Q: How does an antibody grip a surface made largely of charged and polar loop residues, which water already suits, with only a few greasy side chains among them? That is the problem at this site on a glutaredoxin domain-containing protein.

The target is: MKVEIYGKENCPHCKNAVQLCEMRGLEYYYYDVSDQETGMELITELTNRIGTRPKSVPQIFIDNQHVGGYTQFHCALDAARNM

The starting antibody Fv is: VH: QVQLVQSGAEVKKPGASVKVSCKASGYTLTDYKIHWVRQAPGQGLEWMGYINPYSGKTKYNEKFRGKATMTSDTSASTAYMELSSLRSDDTAVYYCARFDFLIWALDYWGQGTTVTVSS VL: DIVMTQSPSTLSASVGDRVTITCKASQDIKKFLAWYQQKPGKAPKLLISDATNLQSGVPSRFSGSGSGTEFTLTISSLQPDDFATYFCQQLYGLPYTFGQGTKLEIK

The two are predicted to dock like this:
């Protein structure tokens, strides 16, 4: 299971998503879309992946599938555990 | 409502320094980068650099490296830009502006601070 | 540095006219372009981000188009409040350069 988190600095829900990955021992990658040197490419990539310009962060993917923000991510992990 | 309020006009002699303030209200300063833009008389707008108030990291246009120093004070919700070793061609209006990474643009601007350097 | 060239430098027009301002980039900047309006003695105001994205509170007579190296700002029917100087800015590569401006004057 591979998790990708598009987030920013000083983002409580982004921090919660990372913490959840660490607590569950999941492989995850964190992309800072607010970084002035790399953020441009990351925002473009994210927009293409979700089909629209994002209105908020975090935006989270599990195994290349978009699950949404932190609440959706937590729910998706709980559903996977119960299967 | 988001607002950036800058310090008042300054008149300086060559060789002096000036520190311009940019006070943010209506949002949390550390959530957005602050960019600084210069407008000299008869010239267009010129990007000077930015500060990330959360980390303190800065990036300068190479033209202003050593001239401008950008800082912030989170407890005062204020960004600062200091200009050193002033010369007459530093005479300009200096703007602070908030960078919104979701739209990738400068969405709110301070009213500008006129710095006049005259001998 | 990426050079942004606006045309025309000055534009004279009447209320009700359709006007177009062009901004050309010296290299591909994709859609990372903003348009600003500046009135004398005032700060710039963001009109359009990402080449085409009209900002909240900006009248619908303003529109942006283009990608790559050529961009336009269009005002479909000029109003008295629209006489100002307009700047484009590329936000693709540091330093984030502006065009030289287009002064829109009453005819």

A: It has to replace the displaced water with hydrogen bonds and matching charges, while covering the nonpolar surface on offer. All structures here, and all verdicts on whether an edit strengthens, weakens or preserves binding, are computed rather than measured. H: and L: mark the antibody's heavy and light chains, and target residues have no prefix. Numbering runs sequentially along each chain, without an antibody scheme. Each step is compared with the reference, the best design so far.

Q: H:K59 forms a salt bridge with E37, and L:Y96 hydrogen-bonds to the backbone and side chain of Q36. Does H:K59N + L:Y96L leave binding intact?

A: No, it impairs predicted binding, and no reliable pose emerges. Asparagine lacks the charge and leucine the hydroxyl that those contacts use, so either loss could be responsible.

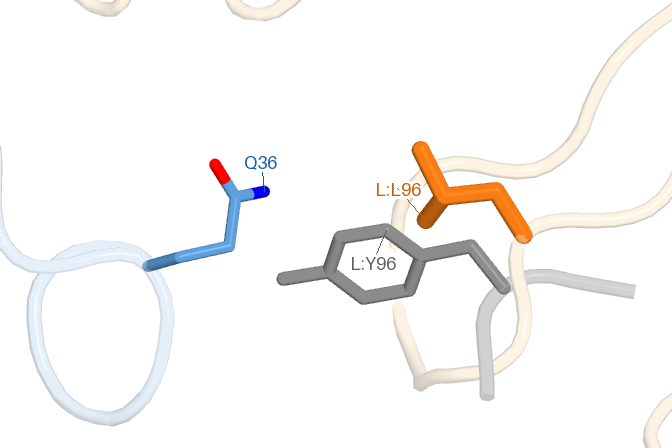
L:Y96L beside Q36, with the old side chain gray, the new one orange and the target blue. Here and below, any dashes link polar atoms that lie close in one sampled model; a bond that most other predictions lack is treated as absent in the text.

Q: H:Y54 in CDR-H2 lies against E9 and N10, and H:W104 in CDR-H3 against G39 and M40. Does H:Y54D + H:W104P push affinity up or down?

A: Down, by prediction. The variant's placement is uncertain, but aspartate may repel E9, while proline removes a broad ring and constrains the loop.

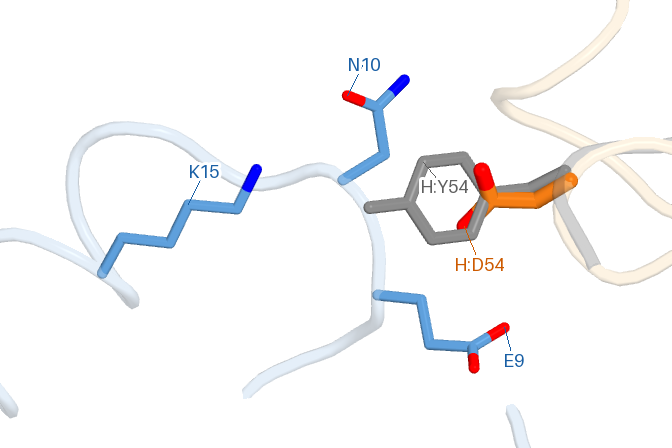
H:Y54D overlaid on the reference pose, near E9, N10 and K15.

Q: R53 takes a hydrogen bond from the H:L102 backbone and pairs its charge with L:D50. Is H:L102Q + L:D50K harmful or helpful?

A: Harmful, the prediction suggests. There is no dependable structure to inspect, though replacing the acidic partner of R53 with lysine plausibly turns attraction into repulsion.

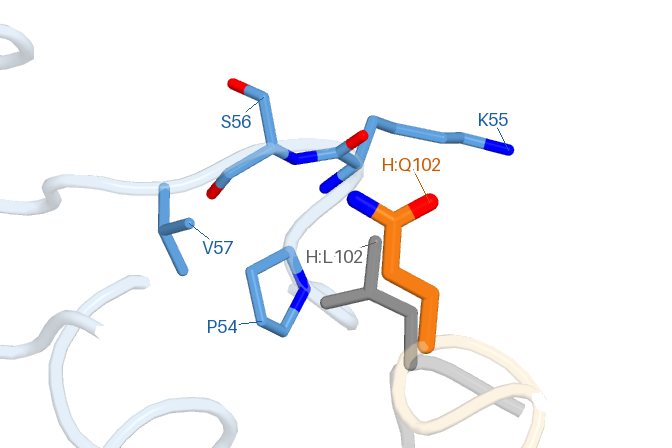
H:L102Q overlaid on the reference pose, near P54, K55, S56 and V57.

Q: H:Y50 and H:F99 both press against Q36. Does H:Y50R + H:F99D leave binding unchanged?

A: No, computed binding goes down, with no clear docking arrangement. The rings probably form walls around the glutamine, where charged replacements would be costly to bury.

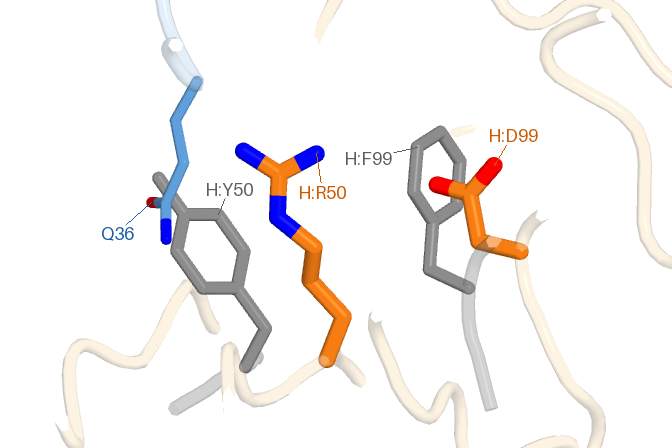
H:Y50R + H:F99D around Q36.

Q: L:I29 and L:K31 in CDR-L1 have no lasting contact with the target. Does binding survive L:I29V + L:K31I?

A: Yes, and it is predicted to improve, so this becomes the reference. L:V29 still makes no steady contact, and L:I31 only grazes R53. Removing a positive charge near that arginine might help, but the contacts do not really explain the gain.

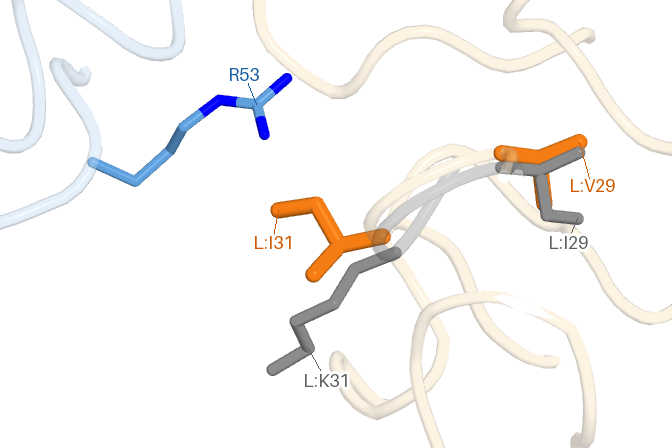
L:I29V + L:K31I, shown with R53.

Q: L:F32 rests on M40, while L:Y96 both touches and hydrogen-bonds to Q36. Which way does L:F32R + L:Y96D move affinity?

A: Sharply down in the prediction, leaving no trustworthy pose. Arginine is probably a poor substitute for a ring against methionine, and aspartate is likely too short to reproduce the tyrosine's bonds.

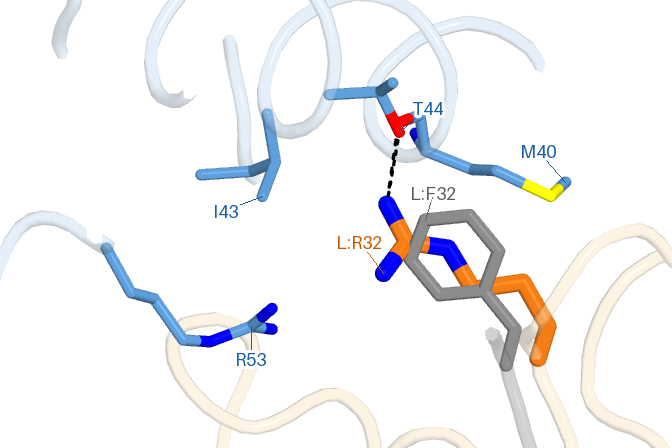
L:F32R with M40, I43, T44 and R53.

Q: H:S55 just brushes E9, and H:W104 covers Q36, G39, M40 and I43 in this reference. Does H:S55H + H:W104L help or harm?

A: It apparently does great harm to modelled binding, and the new contacts cannot be established. Glycine leaves the helix backbone exposed, which may suit a flat indole better than a branched leucine. The histidine could also contribute.

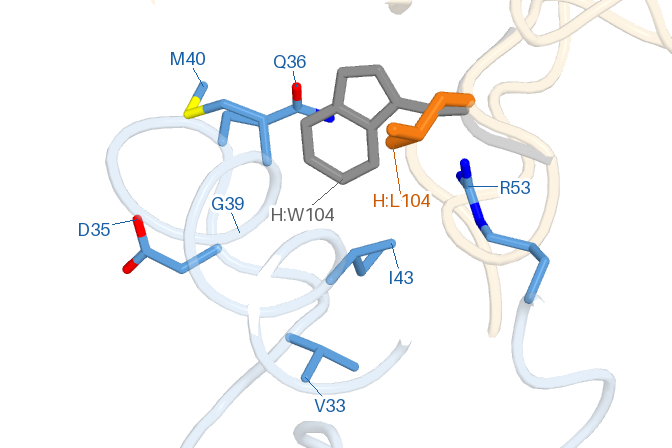
H:W104L overlaid on the reference pose, near Q36, G39, M40 and I43.

Q: H:Y54 meets E9 and N10, and H:L102 leans on K55 and S56 besides its backbone bond to R53. Is binding the same after H:Y54N + H:L102D?

A: No, predicted binding falls steeply, without a settled pose. Both edits trade nonpolar surface for small polar groups, so lost packing is a reasonable guess, even with basic target residues near the aspartate.

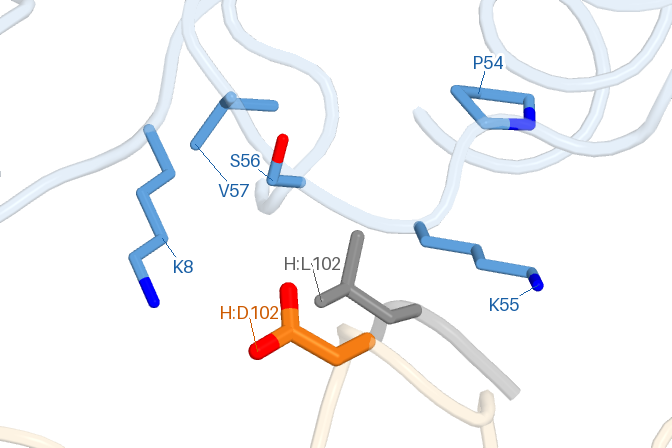
H:L102D with K8, P54, K55, S56 and V57.

Q: H:Y54 lies along E9 and N10, and H:S55 scarcely reaches E9. Does H:Y54K + H:S55R preserve binding?

A: No, it severely impairs computed binding, and the geometry is unresolved. Positive charges beside a glutamate look attractive, but flexible, water-exposed side chains may not repay the loss of the ring.

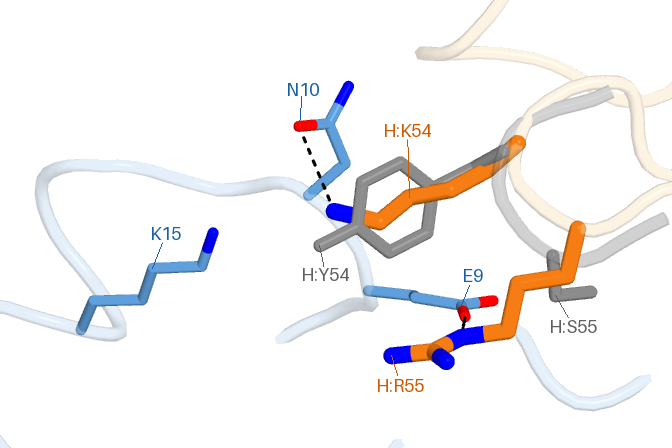
H:Y54K + H:S55R with E9, N10 and K15.

Q: With H:Y54 on E9 and N10, and L:Y92 in CDR-L3 on M40, would you expect H:Y54L + L:Y92A to raise or lower affinity?

A: The prediction lowers it. H:L54 keeps both neighbours, but L:A92 hardly reaches M40, and H:L102 loses its contact with K55. Uncovering the methionine is a plausible cost, though the edits are not separated.

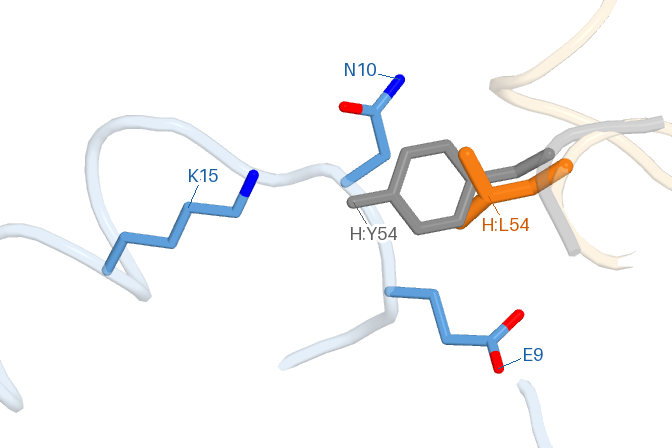
H:Y54L with E9, N10 and K15.

Q: H:S55 has only its glancing contact with E9, and H:A105 has no steady target partner. Is H:S55N + H:A105V harmful or helpful?

A: Very helpful, by prediction, and both edits join the reference. H:N55 hydrogen-bonds to E9, probably because its amide reaches farther than the serine hydroxyl. H:V105 still lacks a steady target contact but might brace CDR-H3, so the credit belongs to the pair.

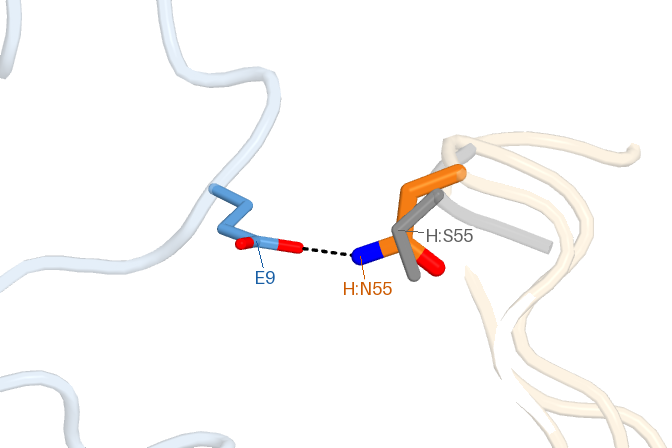
H:S55N beside E9.

Q: H:Y54 still sits against E9 and N10, and H:W104 against Q36, G39 and M40. Does H:Y54S + H:W104Q leave binding unchanged?

A: No, modelled binding drops greatly, and no convincing complex forms. Polar side chains presumably cannot replace the broad surfaces of these rings, even at so polar a site.

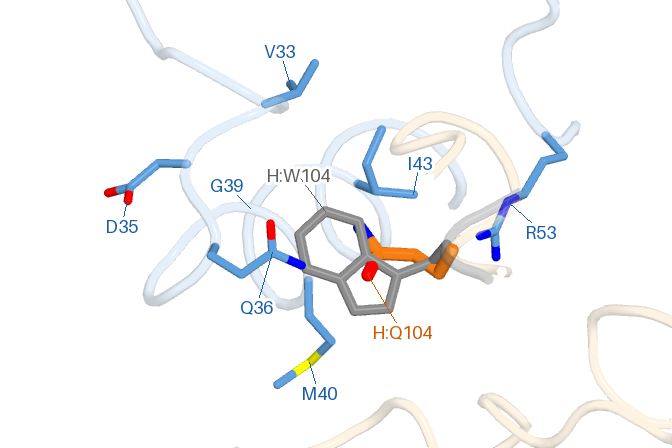
H:W104Q with Q36, G39, M40 and I43.

Q: H:F101 nestles among K8, V33, S34 and V57. L:Y92 touches M40 and now hydrogen-bonds to E41. Does binding hold up under H:F101W + L:Y92H?

A: No, it is predicted to be much weaker. H:W101 keeps the same neighbours, and L:H92 retains M40 but loses the E41 bond. H:I103 gains a backbone hydrogen bond to R53, while H:T30 loses its backbone bond to N10. The larger ring may shift the fit, or the missing E41 bond may matter more.

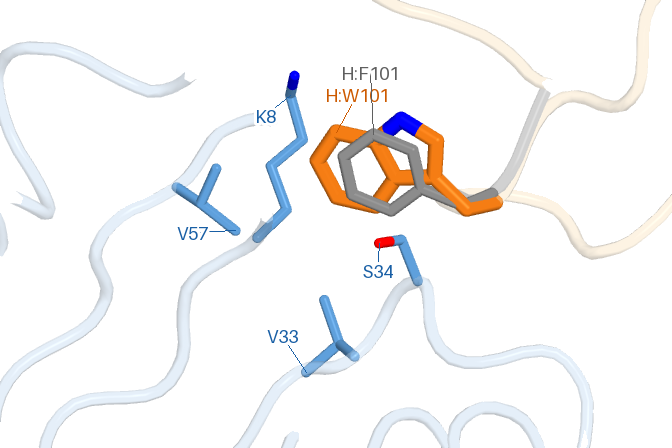
H:F101W among K8, V33, S34 and V57.

Q: H:K33 bonds to the S34 backbone and lies against Q36, while L:Y92 engages M40 and E41. Does H:K33R + L:Y92F send affinity up or down?

A: Far down, as computed, with no pose reliable enough to read. Both edits look conservative, yet phenylalanine lacks the hydroxyl for E41, and arginine's wider tip may not fit where lysine's does.

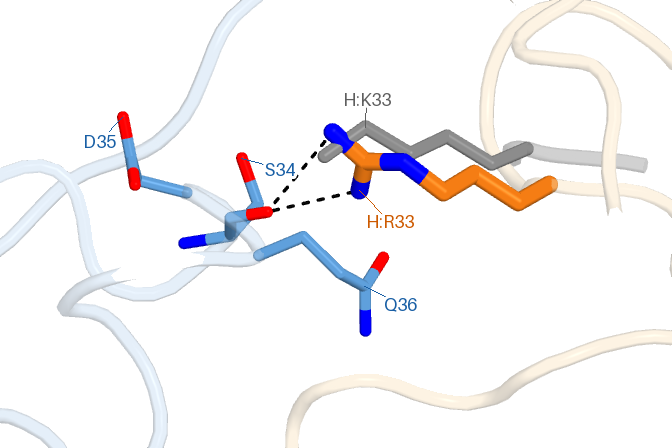
H:K33R with S34, D35 and Q36.

Q: H:D31 hydrogen-bonds to N10, and H:L102 contacts R53, K55 and S56. Is H:D31S + H:L102I a help or a hindrance?

A: A hindrance to predicted binding. H:I102 keeps the backbone bond and the packing, whereas H:S31 merely skims K8 and N10. That points toward the lost N10 bond, without clearing the isoleucine.

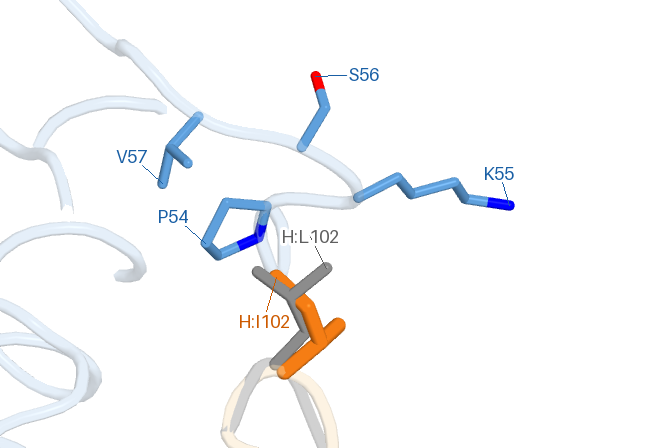
H:L102I with P54, K55, S56 and V57.

Q: H:W104 spans Q36, G39 and M40, and H:V105 has no regular target contact. Does H:W104Y + H:V105A leave binding where it is?

A: No, expected binding falls a long way, and the pose is uncertain. Tyrosine may be too small to stand in for tryptophan, but restoring alanine also undoes part of an earlier favorable pair.

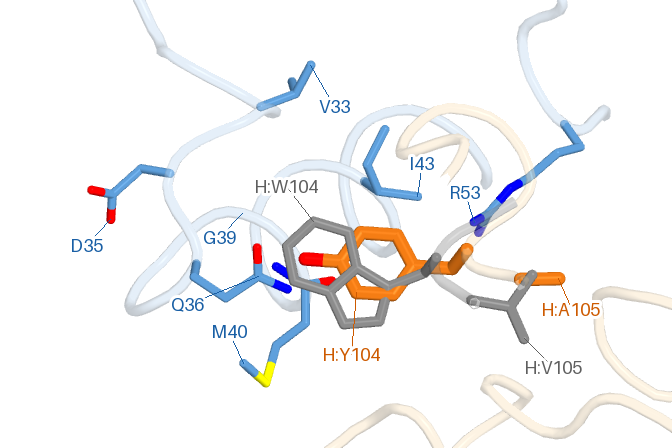
H:W104Y + H:V105A with Q36, G39, M40 and I43.

Q: Which design comes out best overall?

A: The one carrying L:I29V + L:K31I + H:S55N + H:A105V. Its predicted binding is far better than that of the starting design, and its modelled interface is moderately confident.

Its sequence is: VH: QVQLVQSGAEVKKPGASVKVSCKASGYTLTDYKIHWVRQAPGQGLEWMGYINPYNGKTKYNEKFRGKATMTSDTSASTAYMELSSLRSDDTAVYYCARFDFLIWVLDYWGQGTTVTVSS VL: DIVMTQSPSTLSASVGDRVTITCKASQDVKIFLAWYQQKPGKAPKLLISDATNLQSGVPSRFSGSGSGTEFTLTISSLQPDDFATYFCQQLYGLPYTFGQGTKLEIK

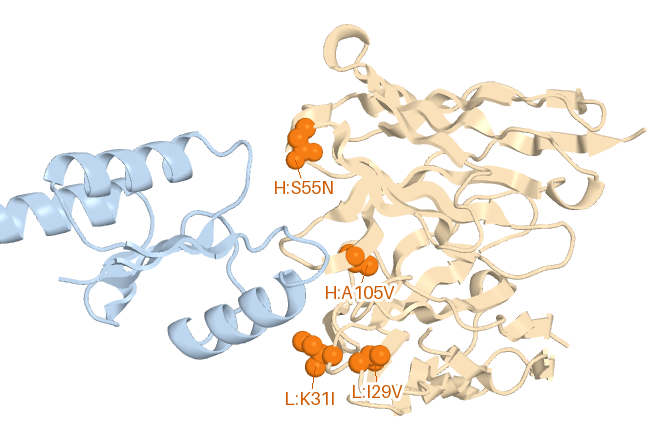
The whole final complex, with the target pale blue, the binder pale orange and side chains that differ from the start as orange spheres.

Q: So what does this target want from a binder?

A: The predictions favor aromatic packing surrounded by well-placed polar partners. Q36 is enclosed by H:Y50, H:F99, H:W104 and H:K33, with hydrogen bonds from H:H35 and L:Y96. M40 is covered by H:W104, L:F32 and L:Y92, whose hydroxyl also reaches E41. H:F101 fits beside V33 and V57, and H:Y54 lays a ring along E9 and N10.

Around them, the favored design offers E9 the amides of H:N52 and H:N55, and N10 hydrogen bonds from H:T30 and H:D31. H:K33 bonds to the S34 backbone, H:K59 and L:D50 supply opposite charges to E37 and R53, and H:L102 adds nonpolar packing against K55 and S56.

The predictions argue against shrinking the rings or replacing them with charges, removing hydrogen-bonding groups, breaking the salt bridges, or assuming that a similar side chain is interchangeable. Since the edits all come in pairs, these lessons about single positions are inferences. The predicted gains come from positions with little or no prior target contact, with the aromatic core left in place.